# Side-chain substitutions in a minibinder against a Caldisphaera phosphatase-domain protein

The target is a tyrosine-specific protein phosphatase domain-containing protein from Caldisphaera, possibly a single domain of it: MAGLPKEIISNLYAGPGCIDLEKFNINADLIITLDPSCVVRGNNNRIVLPIEDFDVEPIINIGKAVEIIENNLKKGKKIYVHCHAGCGRTGTVIVSYLILYKDMQLNYALDLFYSKRGCGPDSMPQELFLESLYKLKRKVGSNNLVVKALLKSETLDDFLSNLR

The starting binder has 78 residues: SLEEYLRRLREKSRPGFREAIAEGKIFKVKKVEVENEEEMLRELEKALEEGKREGKFVAVEVSRFKDGRYRLTIFILE

Computed backbone of the complex, before any changes:
Amino acid sequence: MAGLPKEIISNLYAGPGCIDLEKFNINADLIITLDPSCVVRGNNNRIVLPIEDFDVEPIINIGKAVEIIENNLKKGKKIYVHCHAGCGRTGTVIVSYLILYKDMQLNYALDLFYSKRGCGPDSMPQELFLESLYKLKRKVGSNNLVVKALLKSETLDDFLSNLR
Amino acid sequence: SLEEYLRRLREKSRPGFREAIAEGKIFKVKKVEVENEEEMLRELEKALEEGKREGKFVAVEVSRFKDGRYRLTIFILE
Repeated sequence: MAGLPKEIISNLYAGPGCIDLEKFNINADLIITLDPSCVVRGNNNRIVLPIEDFDVEPIINIGKAVEIIENNLKKGKKIYVHCHAGCGRTGTVIVSYLILYKDMQLNYALDLFYSKRGCGPDSMPQELFLESLYKLKRKVGSNNLVVKALLKSETLDDFLSNLR
Repeated sequence: SLEEYLRRLREKSRPGFREAIAEGKIFKVKKVEVENEEEMLRELEKALEEGKREGKFVAVEVSRFKDGRYRLTIFILE
């Protein structure tokens, strides 16, 4: 088993795909699927935002995911975010959310995710993306401007152009 | 062995990557997908040699997929 689902912050859960969420007593109001090849079983509402394995592309799906997370957490909804293992791609989305909407320092957000999951983002594109996301937020001082940049980006290179 | 050579080549392609990120350097990123190991090795060596010839820092991450394809993500620092 690829490890147990974990609550990262209140109402925001992360874990593997290919599981039955009811067997873990998680009554998620929304499932965000980053890897549609590894279905989470149940009758929960779900949104599919595929992200390439070992990568961050398409970047727009990270932008969509963090907006959906914020909109639903504000309503008190429980969210389960997953990919295959719930580590790289899932960690990238959740750390992005923590930076943008919880104003966390990058290393603190990474440590929080690792402390809950025992794994996290570790591919070179994921490392570069998260560092660049944090730098862009500090540069422009607005999560809304950073999210707009995410939503306009397909490739990692597209997103990096905002720092050039 | 070939596997040891590939491992050393991959390790050689990453040194200084995290340091460059910490210094605020901005990379150009490109991707190459190939069908097999021989093509992957050629593209990896090509990227590293082009960087050396041009005096540019290059880092490469190689991802292998279950269907036998490879993806090279090439990070180039001007």

The site includes a hydrophobic helical patch (target Met124, Pro125 and Leu128), an acidic loop (Glu52 to Glu57, including Phe54) and a C-terminal stretch from Leu156 to Arg164. The binder meets it with its first helix, a loop and three strands.

All structures and binding effects here are computed, and none has been measured. Each mutant is compared with the parent, meaning the best design up to that point.

## Phe17Val

Phe17Val, in the binder's first helix, is predicted to be damaging. The phenylalanine rests against target Met124, whereas the valine mutant cannot be placed on the target with confidence. A short, branched side chain may not reach the methionine, so the starting design remains the parent.

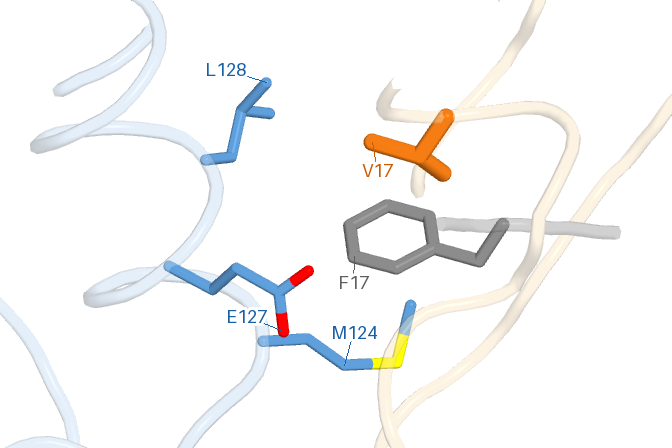
Phe17Val near target Met124, Glu127 and Leu128, with the old side chain gray, the new one orange and the target's residues blue. Only one of the repeated predictions is pictured each time, with dashes for its possible hydrogen bonds; a bond that most other predictions lack is treated as absent in the text.

## Lys28Arg

Lys28Arg, on the first strand, is far superior by the score and is carried forward. The lysine forms a salt bridge with target Asp157. In this model the arginine instead lies against target Arg164, despite their like charges. Flat guanidinium groups can stack, which may offset the repulsion.

The helix also gains contacts that could contribute. Binder Arg14 adds a hydrogen bond to the target's Asp122 backbone and a salt bridge with Glu127, while binder Phe17 reaches Leu128.

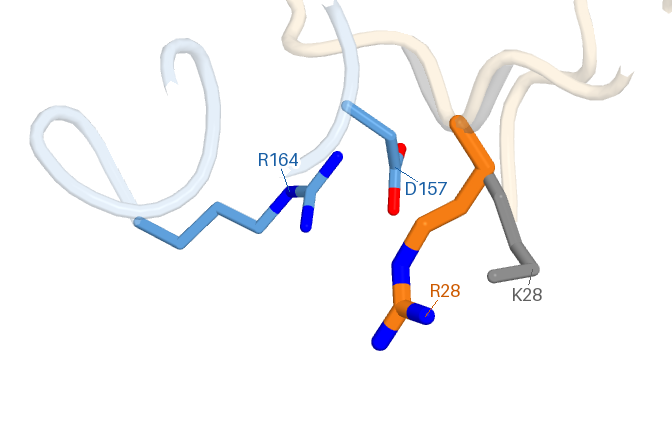
Lys28Arg with target Asp157 and Arg164.

## Ile26Leu

With Ile26Leu, in the loop before the first strand, the design is more likely to bind, by the model, and becomes the parent. Both side chains touch target Leu163 and Arg164, and binder Phe17 gains contact with target Glu127. Moving the branch away from the backbone may improve the fit, though the local contacts show no difference.

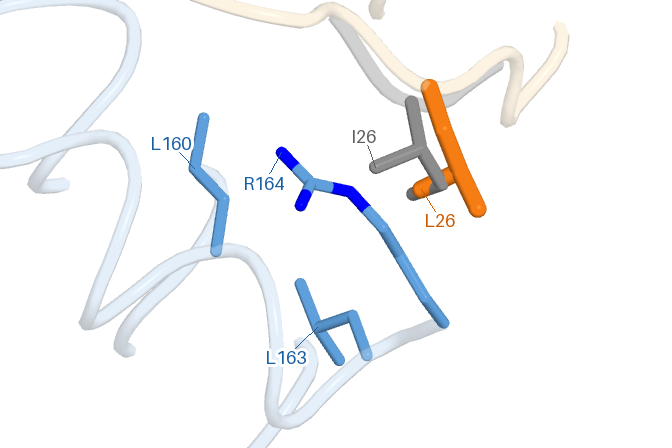
Ile26Leu beside target Leu160, Leu163 and Arg164.

## Glu61Gln

On the second strand, Glu61Gln is computed to be unfavorable and is dropped. The glutamate touches target Ser123 and Met124 and hydrogen-bonds to the Met124 backbone. Glutamine keeps that bond, adds another to the Phe54 backbone and trades Ser123 for Pro125.

However, binder Arg10 and Arg14 lose their bonds to the Asp122 backbone, and Arg14 loses its bridge to Glu127. The negative charge may matter here, since Met124 lies at the start of a helix, where exposed backbone NH groups suit a carboxylate.

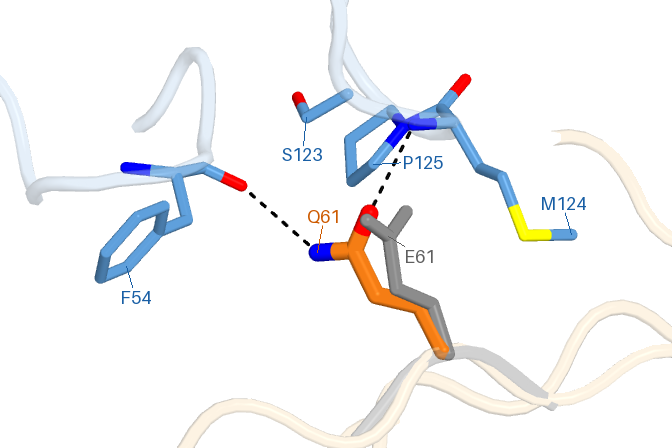
Glu61Gln among target Phe54, Ser123, Met124 and Pro125.

## Thr73Leu

Thr73Leu, on the third strand, is predicted to be tolerated, with no clear gain, so threonine stays. Either residue sits against target Pro125. Binder Ile21 picks up target Glu127, while binder Phe17 and Arg18 give up some packing. The extra hydrophobic bulk seems only to redistribute contacts.

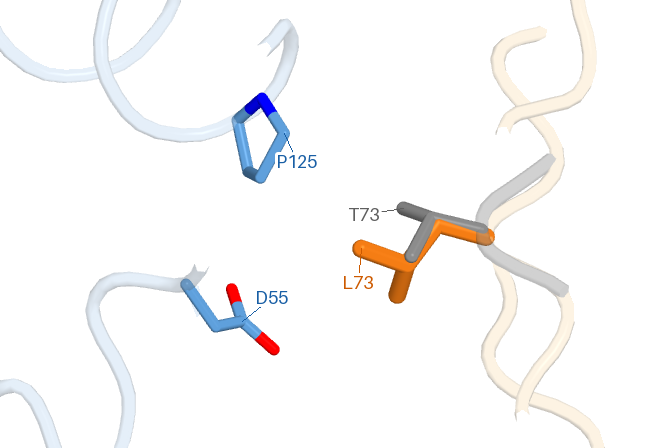
Thr73Leu with target Asp55 and Pro125.

## Phe17Tyr

Phe17Tyr is inferior by the score and is not kept. The parent's ring touches target Met124, Glu127 and Leu128. Tyrosine hydrogen-bonds to the Met124 backbone but keeps only that residue as a packing partner. Binder Arg18 also loses packing with Glu127, and Thr73 with Pro125. Taken with the valine result, this suggests a preference for a large side chain without a polar tip.

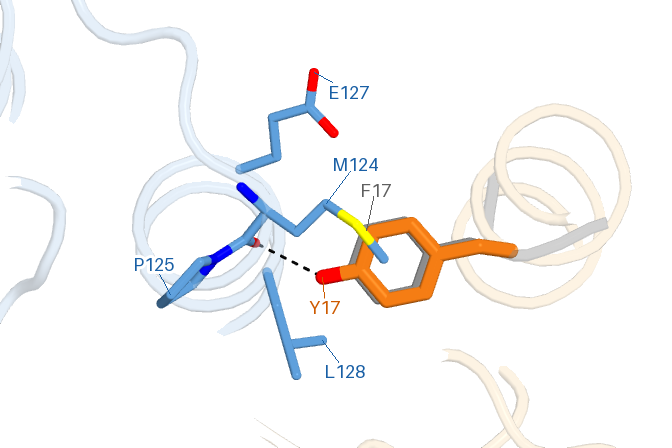
Phe17Tyr against target Met124, Pro125, Glu127 and Leu128.

## Lys31Gln

Lys31Gln, on the first strand, makes the design much less likely to bind, by the model. The lysine bridges to target Asp55 and Glu57, whereas glutamine manages only a hydrogen bond to Asp55. Binder Phe17 and Arg18 also lose packing with Glu127. A neutral amide probably cannot replace a positive charge between acidic side chains, and lysine is retained.

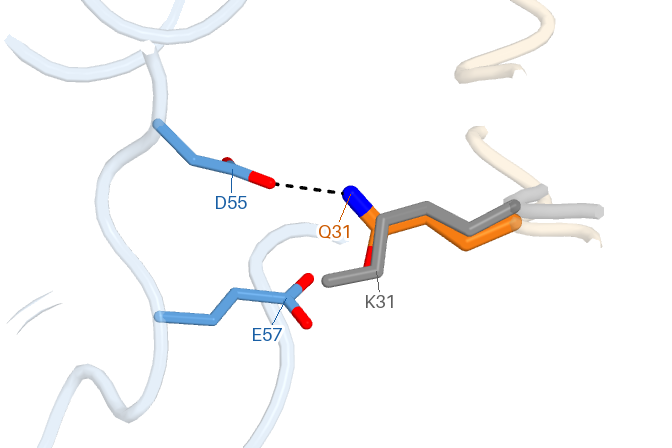
Lys31Gln facing target Asp55 and Glu57.

## Lys31Glu and Glu61Phe

Together, Lys31Glu and Glu61Phe are predicted to be severely damaging, and both are discarded. The model finds no reliable placement for this mutant. Glu31 would put a negative charge beside target Asp55 and Glu57, and Phe61 cannot make the glutamate's hydrogen bond to the Met124 backbone. Either could be harmful, but this pair does not separate them.

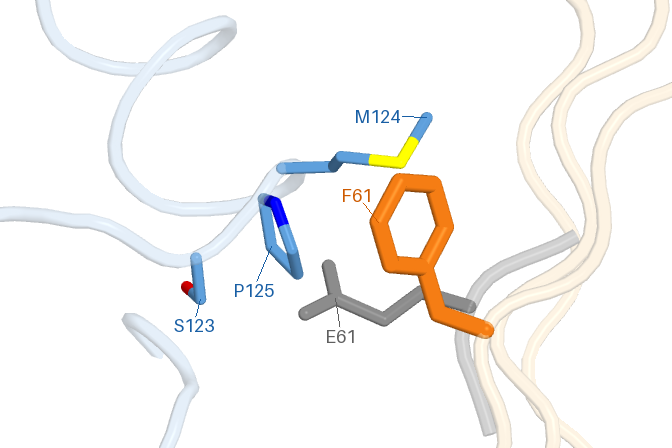
Glu61Phe near target Ser123, Met124 and Pro125, with the mutant laid onto the parent's pose.

## Arg18Tyr

In the first helix, Arg18Tyr is computed to be unfavorable, leaving the parent unchanged. Tyrosine still touches target Glu127, but a neutral hydrogen bond replaces the arginine's salt bridge. Binder Arg14 loses its bond to the Asp122 backbone, and Phe17 its contact with Glu127. The cost may come from these neighbors as much as from the lost charge.

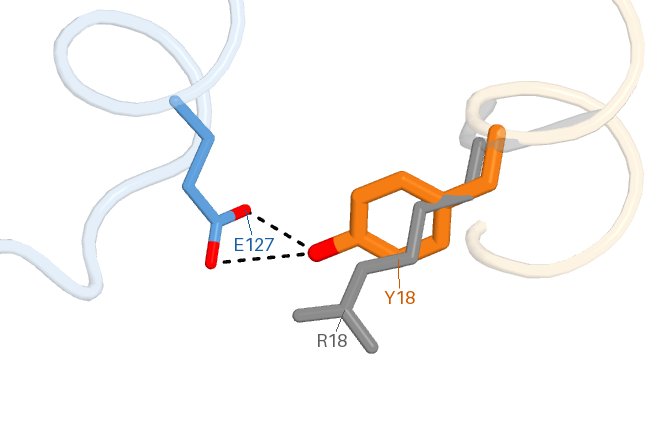
Arg18Tyr with target Glu127.

## Gly16Ile and Ser63Val

The combination of Gly16Ile and Ser63Val is predicted to be advantageous, and both enter the parent. On the second strand, serine only grazes target Phe54, while valine packs against the ring. Position 16 makes no consistent target contact either way, although replacing glycine could steady the helix.

Binder Ile21 gains target Glu127, Phe17 loses Glu127 and Leu128, and Arg10 loses its bond to Asp122. Neither substitution is tested alone, so the credit belongs to the pair.

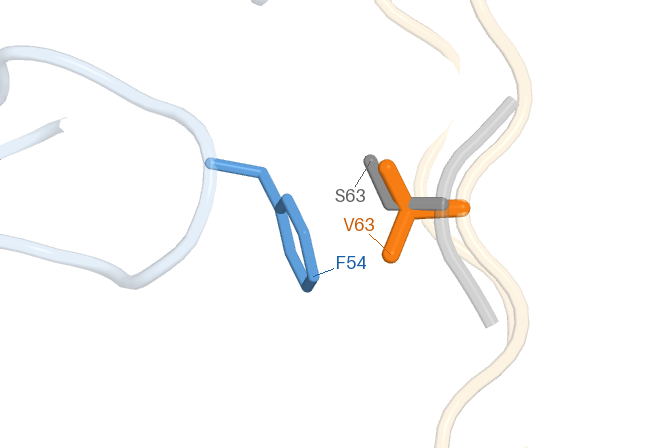
Ser63Val beside target Phe54.

## Glu78Gln

At the binder's C-terminus, Glu78Gln is level with the parent by the score and is not adopted. The glutamate touches target Arg164 and forms a salt bridge with it, while glutamine has no lasting partner. That bridge apparently adds little, as is common for ion pairs at a mobile chain end.

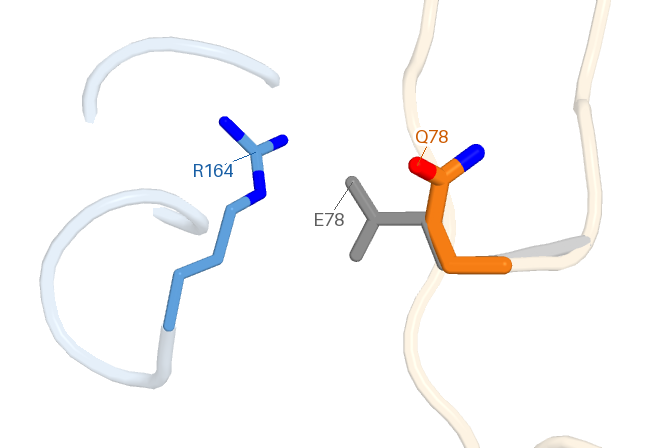
Glu78Gln with target Arg164.

## Lys31Gln and Glu78Arg

A mutant carrying Lys31Gln and Glu78Arg is less likely to bind, by the model, and is set aside. Position 31 exchanges salt bridges with target Glu52, Asp55 and Glu57 for a hydrogen bond to Asp55. Position 78 exchanges attraction to target Arg164 for a like-charge approach. Lys31Gln alone is costly in an earlier parent, making it the likelier cause, while the share due to Glu78Arg is unknown.

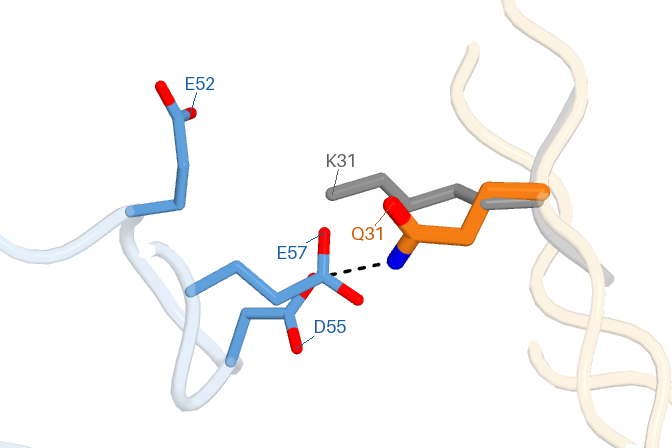
Lys31Gln facing target Glu52, Asp55 and Glu57.

## Glu61Arg

Glu61Arg is inferior by the score, so glutamate stays. The arginine gives up target Ser123 and Met124, including the backbone hydrogen bond, and merely brushes Phe54. Binder Arg71 also stops packing against Asp55. A long, positive side chain seems poorly matched to the start of this target helix.

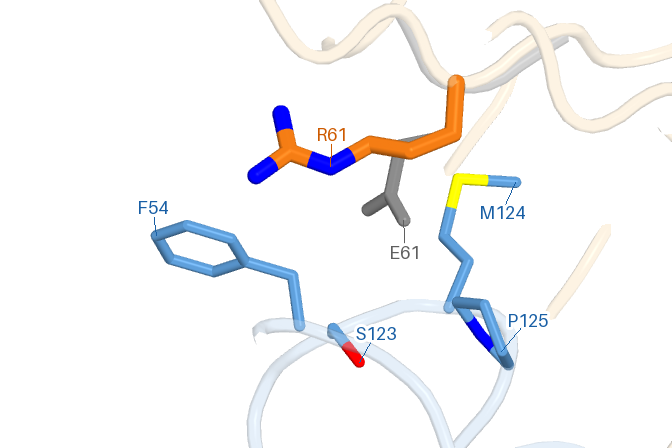
Glu61Arg among target Phe54, Ser123, Met124 and Pro125.

## Arg18Tyr with Ile16 and Val63 present

In the current parent, Arg18Tyr is computed to be roughly neutral and is not carried forward. Tyrosine again replaces the salt bridge to target Glu127 with a hydrogen bond and packing. Binder Arg14 loses its polar links to Asp122 and Glu127, and Ile21 its contact with Glu127. These contacts do not explain why the earlier penalty disappears, but the effect evidently depends on the background.

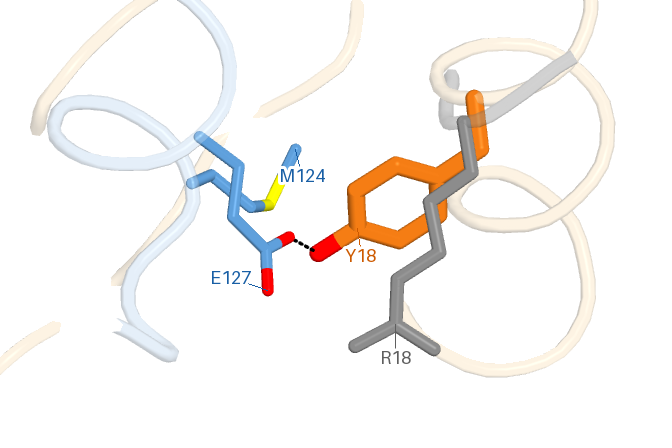
Arg18Tyr near target Met124 and Glu127.

## Glu61Asp

The model predicts that Glu61Asp is tolerated without improvement, and the parent stands. Aspartate still touches target Met124 but loses Ser123 and the backbone hydrogen bond. Since glutamine keeps that bond and fares worse, negative charge appears to matter more than the bond itself.

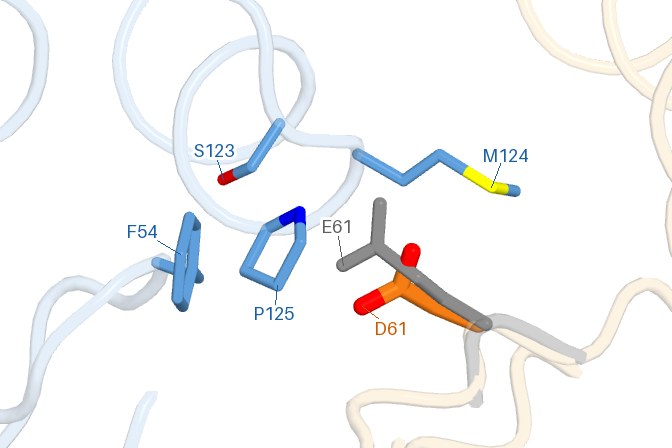
Glu61Asp among target Phe54, Ser123, Met124 and Pro125.

## The final design and what the predictions favor

The best design carries Gly16Ile, Ile26Leu, Lys28Arg and Ser63Val: SLEEYLRRLREKSRPIFREAIAEGKLFRVKKVEVENEEEMLRELEKALEEGKREGKFVAVEVVRFKDGRYRLTIFILE

It is far superior to the start by the score, and its predicted interface is confident. In this model, binder Arg28 both touches target Arg164 and forms a salt bridge with Asp157.

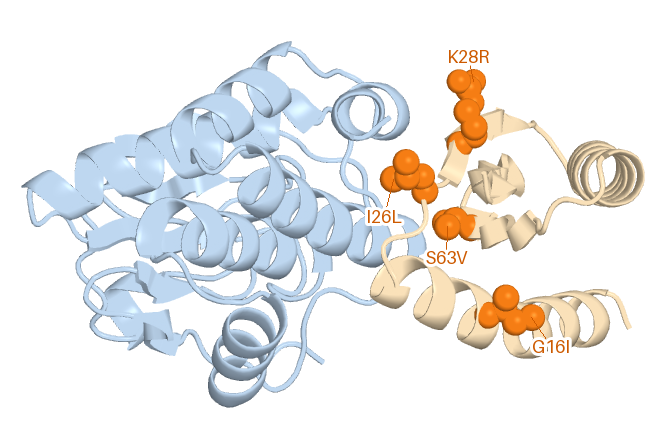
The final complex, with the target pale blue, the binder pale orange and side chains that differ from the start as orange spheres.

Over the target's hydrophobic patch, the predictions favor binder Phe17, supported by the untested Ile21 and Phe75. Nearby, they favor an acidic residue at binder position 61. Binder Arg14 and Arg18 pair with target Glu127, and tyrosine at 18 is neutral at best.

At the acidic loop, they favor positive charge from binder Lys31, with the untested Arg71 alongside. Binder Val63 covers target Phe54, though its support comes only in combination with Ile16. At the target's C-terminal stretch, they favor binder Leu26 and Arg28, beside backbone hydrogen bonds from Phe27 and Val29.

Leucine at binder position 73 and glutamine at 78 make little predicted difference. The changes to avoid, by the model, are valine or tyrosine at 17, glutamine or arginine at 61, and especially loss of the positive charge at 31.